# Fitting a minibinder to a staphylococcal V5/Tpx-1 like protein

An exposed β-strand edge poses two chemical problems: its backbone needs hydrogen-bond partners, and its neighboring side chains mix greasy surfaces with charges. The allergen V5/Tpx-1 like protein from Staphylococcus presents such an edge, flanked by helices, to a 67-residue minibinder. All structures and mutation effects here are inferred from computed predictions, not measured.

Target: MIKYGNIYAQVYSDQQSKKVLSVRFLTKEMLADIEPYRLNSNSTSEEHNKRPVEQNPNQLISLYEVTNEMRKLKGLKPLKINSDLAHIASNNLYEATSNGSDSVEFTEDALRGQLDKNHVTYKTTAQNVGYAFNDVPTLIHSWMNSDIHRSRLLNSKYDEMGGDVMRDYYSLIFLEK

Starting binder: MRFKINLVHAMRYKNGKLEEHDFIKDPSKMGIVEADSDEDLAYKLYLKFREELKEYQELFIFVTQLD

Modelled complex:
Amino acid sequence: MIKYGNIYAQVYSDQQSKKVLSVRFLTKEMLADIEPYRLNSNSTSEEHNKRPVEQNPNQLISLYEVTNEMRKLKGLKPLKINSDLAHIASNNLYEATSNGSDSVEFTEDALRGQLDKNHVTYKTTAQNVGYAFNDVPTLIHSWMNSDIHRSRLLNSKYDEMGGDVMRDYYSLIFLEK
Amino acid sequence: MRFKINLVHAMRYKNGKLEEHDFIKDPSKMGIVEADSDEDLAYKLYLKFREELKEYQELFIFVTQLD
């Protein structure tokens, strides 16, 4: 951790190439509140369950915009927003925030079942799920540092996406039409 | 070592909740930064964006290391 007065800097590198991917600057107050971009939890289940369920429209906009910016940087087409996918993501996050993350099955089979139930036509589908992150850029960087999550974000076959953000839960569903 | 600045995501929080965000796209702020180490890179990016850090509480800067 590098310090410039009240500003702290964190340098993040790709685990395979060891090359720098990003630099994050934050205030001392934010450092105390911001989780690492890795997929670790600092909240207890009891503490998490006491918080009101709350969508975060600014973070959802960030989720879509940062995803498409990362795709653009890799020469990929931007994904179109699909409201049916967003609805499925919202229902999953509402269930997870209300009854705990174990109450929702985030498998590919479960996702396909939900798409079929909602009459969504697709060739292939996948999803990225995140928990215990304070902001979208940290989440996306964590996903970029995971081979599986990165392969979904940067898959050229997908045409559409839809997601949601509720408290510290994140869902992004990808669809090839 | 040369680093291309790809994305600058600036964020402001109130009461622990994201209040406002912006993607800094000013061409004079983008481009290539030369740095001899991770710490040198962080320092040069700090100098480049310290005015934005007066307004925003968090900046996330994505780069491509070119060599």

The binder's fourth strand pairs with target L21 through T27. Its helix covers the target's sheet, while its first two strands face the target's helices. Mutations always refer to the binder, and each candidate is compared with the template, the best design so far.

## Q57L + L59M + F60L

What happens when the pairing strand takes three flexible, nonpolar replacements? The ranking hardly moves. Backbone hydrogen bonds to target T27 and F25 survive. Binder L60 keeps target R24, P137 and H141, though it no longer reaches Y12, S22 or T138.

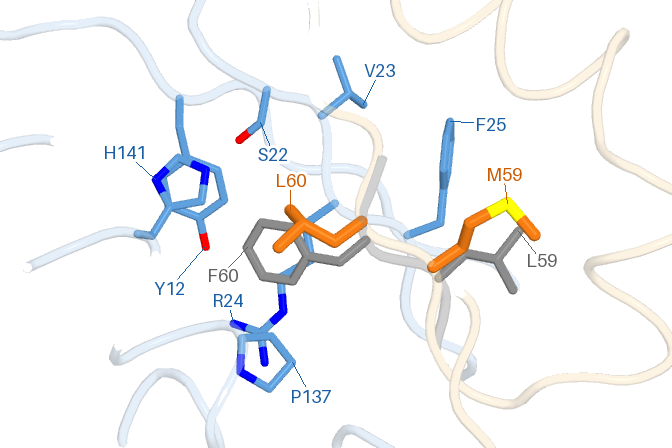
F60L and L59M near target R24, F25 and P137, with old side chains gray, new ones orange and target residues blue. In every panel, a dashed line is a polar contact in that particular model; the discussion ignores those that don't recur across predictions.

## H9N + E58S + L59K

How do three polar replacements fare? They rank lower, and the pose shifts. Binder N9 lets go of target P137, S58 forfeits the salt bridge to target R24, and K59 stops packing against target F25. Any of these could contribute.

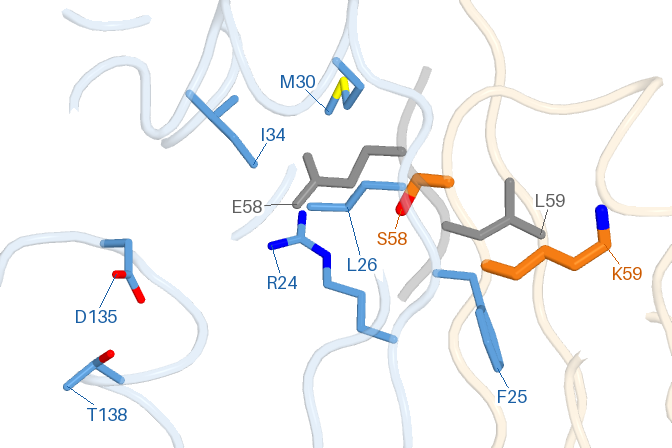
E58S and L59K beside target R24, F25 and M30.

## F23V + E58R + I61V

What follows a charge reversal paired with two smaller side chains? The result is a computed tie. Binder R58 forms a salt bridge with target D135 instead of R24, while V23 largely withdraws from target E65 and V66. These effects may offset each other.

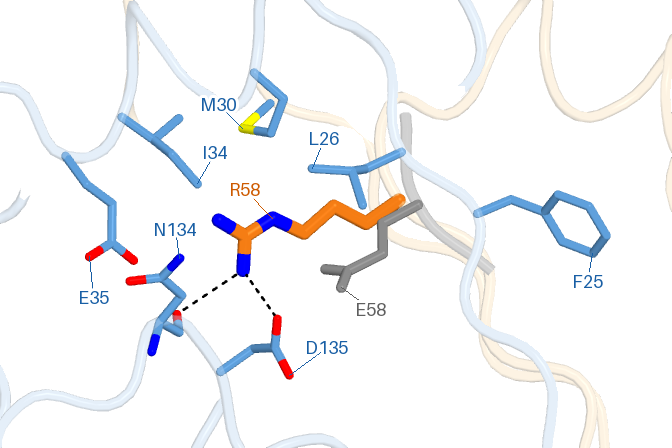
E58R among target M30, I34 and D135.

## L18V + A42V

What does valine do in the second strand and the helix? The pair is a predicted loss. Binder V18 still meets target Q59, and V42 packs against target I2, Y4, V23 and F25, which alanine only grazed. A few contacts elsewhere disappear, but no clear cause emerges.

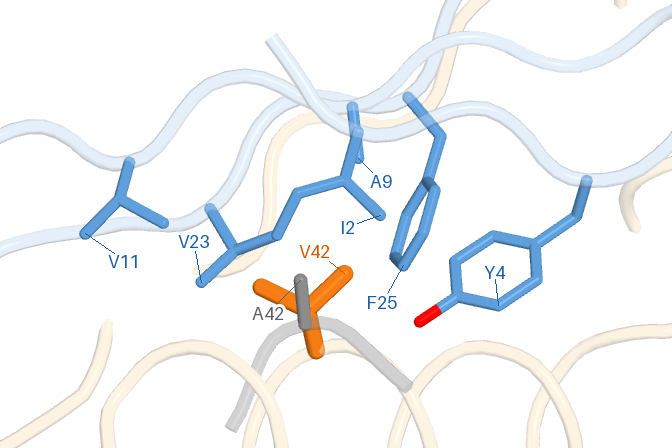
A42V facing target I2, Y4, V23 and F25.

## K17H + A42V + F60L

How does that helix valine behave in different company? This candidate draws level with the template. Binder V42 fills the same space, perhaps balancing the narrower reach of L60 and the loss of binder K17's salt bridge to target E54.

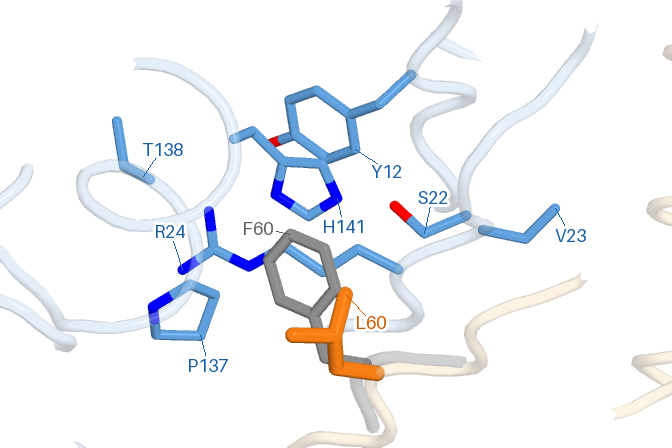
F60L near target R24, P137 and H141.

## E39Y + Q57S

What comes of a ring in the helix and a shorter residue at the strand's start? The prediction is essentially unchanged. Binder Y39 touches target I2 as glutamate did, and S57 retains the backbone bond to target T27.

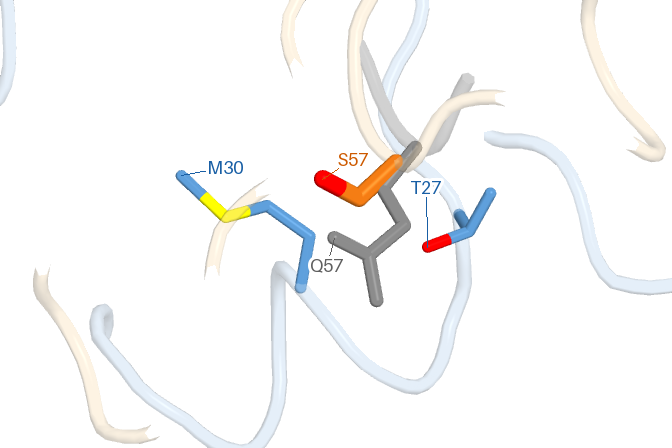
Q57S next to target T27 and M30.

## H9Y + E58Q

How does a longer aromatic combine with an amide in place of an acid? The candidate ranks higher and becomes the template. Binder H9 packed only against target P137; Y9 adds target V66 and a hydrogen bond to S62. Binder Q58 hydrogen-bonds to target R24 without placing a negative charge near D135. Both are plausible contributors.

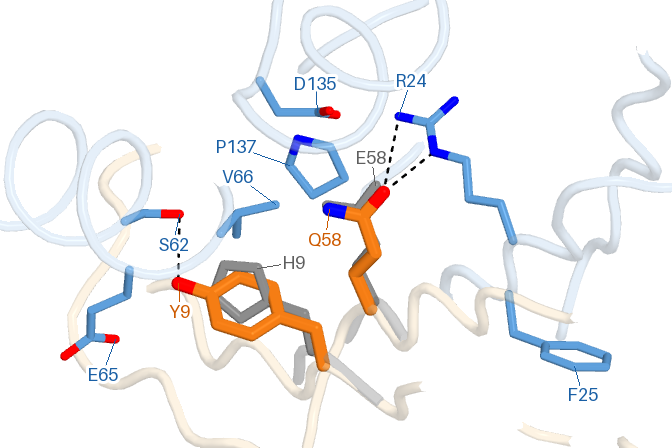
H9Y and E58Q with target R24, S62, V66, D135 and P137.

## F23L + Y56L + F60K

What if three aromatics give way to two leucines and a lysine? A large predicted loss follows. Binder K60 abandons much of the phenylalanine's pocket and brings positive charge close to target R24, a likely penalty. Binder L23 loses target V66 and E69, while position 56 stays peripheral.

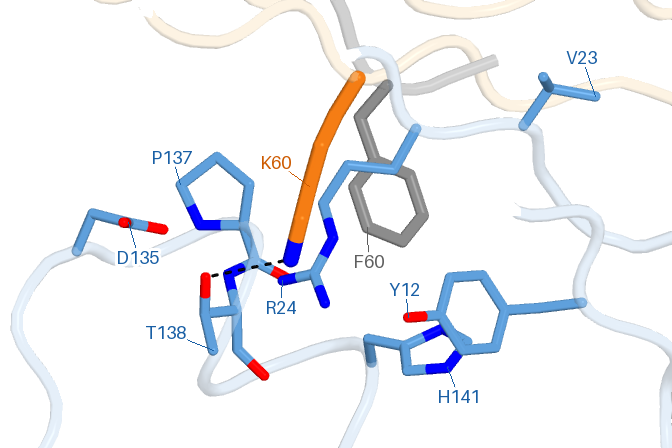
F60K near target Y12, R24 and P137.

## A42K + F60A

What results from lengthening one side chain and truncating another? The combination underperforms in silico. Binder A60 retains only target P137, presumably leaving the pocket underfilled. Binder K42 reaches target I2, A9 and V11 but carries a charge onto a nonpolar patch.

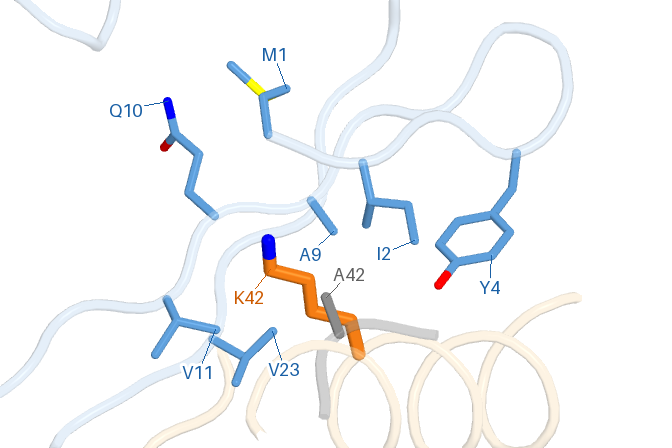
A42K beside target I2, A9 and V11.

## Y43L + L45I

How does the helix respond to two aliphatic replacements? Its computed standing stays about the same. Binder L43 preserves the packing and backbone hydrogen bond with target Y4, and I45 covers target V23 and F25 as leucine did.

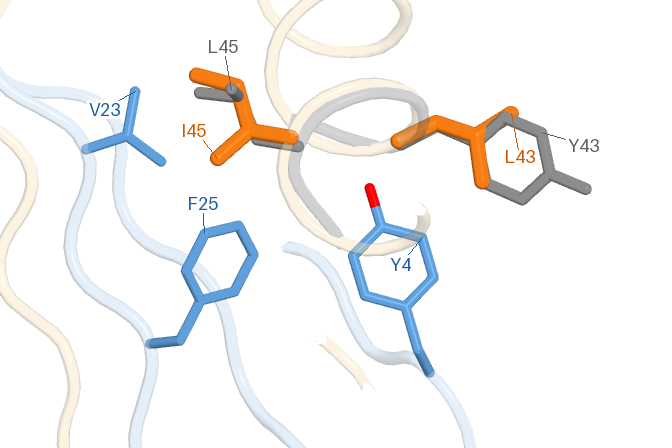
Y43L and L45I against target Y4, V23 and F25.

## F23Y + L41I

What do an added hydroxyl and a relocated branch bring? They are computed to be unfavorable. Binder Y23 gains a hydrogen bond to target E65 but gives up V66 and E69. Binder I41 loses target V23 and merely brushes V20. The new bond apparently cannot repay the lost packing.

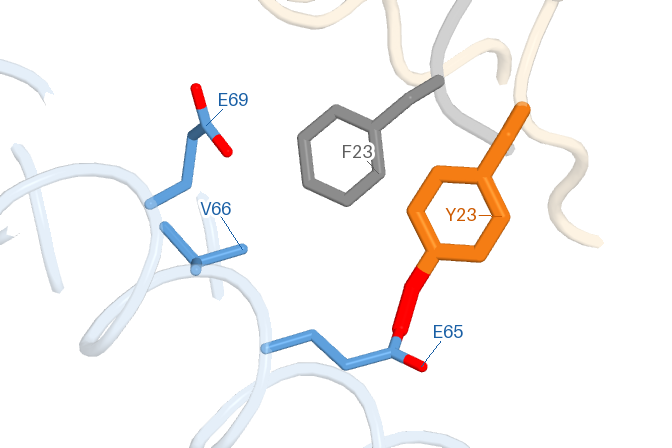
F23Y alongside target E65, V66 and E69.

## Y13F + L53F + Q57N

How do two phenylalanines and a shorter amide fare? They outperform the template in silico and are carried forward. Binder F53 extends leucine's coverage of target I7 and F25 to L26 and T27. Binder F13 adds target D135 to its M30 contact, and N57 keeps glutamine's partners. Broader packing probably helps, though no mutation is isolated.

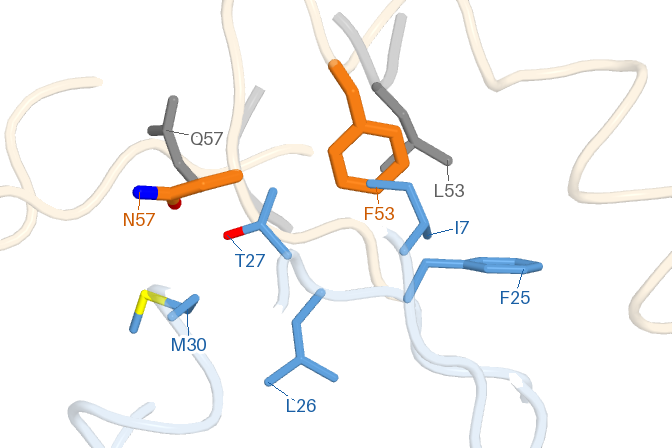
L53F and Q57N around target I7, F25, L26, T27 and M30.

## F53L + N57D

What happens when leucine returns, accompanied by an aspartate? The candidate ranks lower. Binder L53 retreats from target L26 and T27, while D57 keeps the backbone bond to T27 but stops packing against it. This supports a role for the ring, although the new charge could also matter.

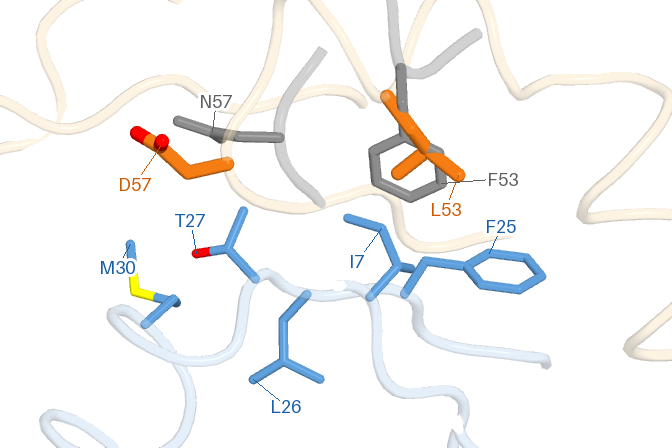
F53L and N57D near target F25, L26, T27 and M30.

## F13W + L18N

What does a larger ring do alongside a polar swap? The pair produces a predicted loss. Despite its size, binder W13 keeps only target M30. Binder N18 surrenders leucine's packing on target N58 and Q59, along with a backbone hydrogen bond to N58.

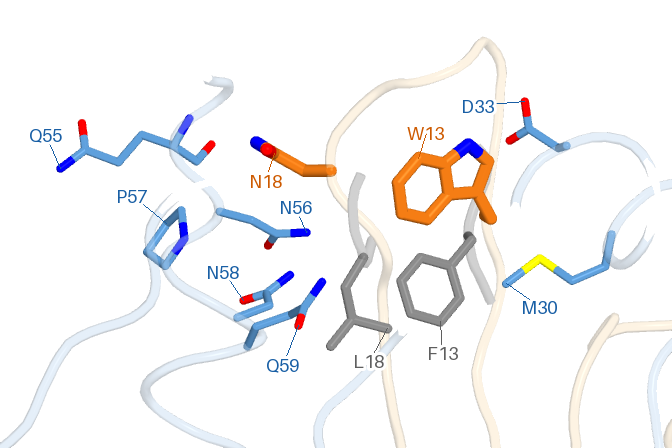
F13W and L18N near target M30, N56, N58 and Q59.

## F23V + Y43F + F60E

How does an acid in the pocket fare, with two other aromatics trimmed? It ranks far lower. Binder E60 forms a salt bridge with target R24 and hydrogen bonds to S22 and H141, yet loses Y12 and T138. Stripping water from a carboxylate may cost more than those bonds return. Binder V23 also sheds packing, whereas F43 keeps its contacts with target Y4.

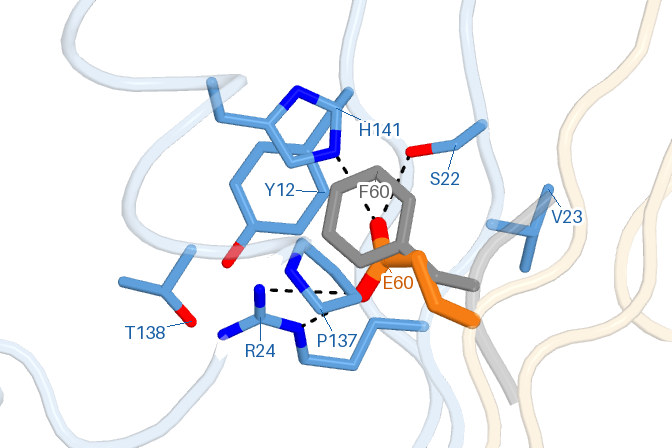
F60E among target S22, R24 and H141.

## M11F + L59F

What is the effect of phenylalanine on the first and fourth strands? The model predicts a large loss. Binder F11 still meets target P137, and F59 still meets target F25, so contacts explain little. The rigid rings may crowd their neighbors: binder F60 loses target S22, and F62 loses target P137.

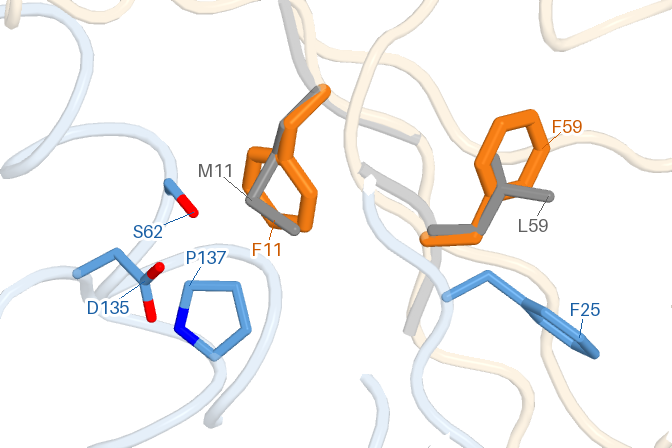
M11F and L59F near target P137 and F25.

## A42V + L59I

How does the helix valine pair with a β-branched strand residue? Together they yield a predicted gain and become the template. Binder V42 packs against target I2, Y4, V23 and F25. Binder I59 stops packing on F25 but keeps its backbone bond, and isoleucine generally suits strands. Since A42V brought no gain in earlier combinations, its value probably depends on context.

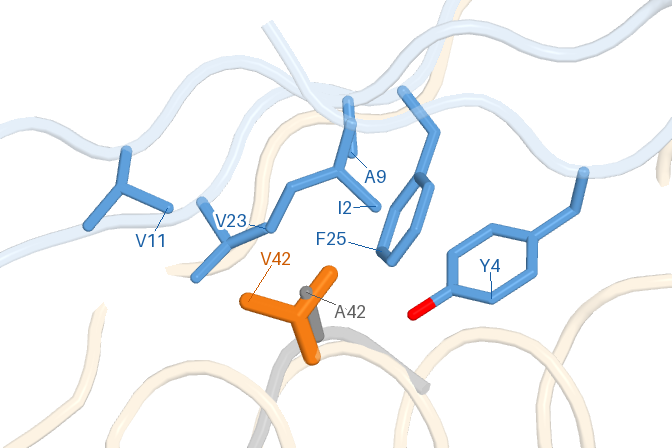
A42V against target I2, Y4, V23 and F25.

## What this target wants

The best design carries H9Y + Y13F + A42V + L53F + Q57N + E58Q + L59I. It ranks far above the start, with a confidently predicted interface.

Final binder: MRFKINLVYAMRFKNGKLEEHDFIKDPSKMGIVEADSDEDLVYKLYLKFREEFKEYNQIFIFVTQLD

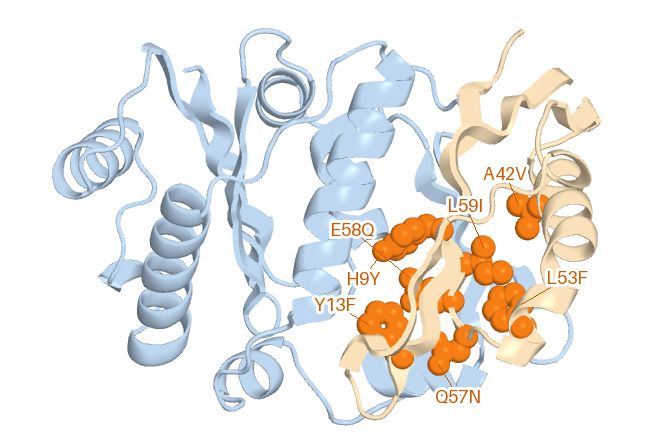
The final complex, with the target pale blue, the binder pale orange and mutated side chains as orange spheres.

The predictions favor an intact backbone pairing from binder positions 57, 59, 61 and 63 to target T27, F25, V23 and L21. Along that strand, they favor neutral amides at 57 and 58, an aliphatic residue at 59, and a sizable hydrophobe at 60. Phenylalanine reaches most of the pocket around target R24, P137 and H141, though leucine appears tolerable.

Over the target's sheet, the favored binder offers V42, L45, Y46 and F53 as a nonpolar cover around target F25. Facing the target's helices, it uses Y9 to combine packing with hydrogen bonds to target S62 and E65, supported by its own F13, L18 and F23.

Candidates rank lower when they carry charge or alanine at binder position 60, lysine at 42 or 59, or phenylalanine at both 11 and 59, and when they trade packing for polar bonds. Because every mutation arrives in a group, these are predicted tendencies rather than isolated effects.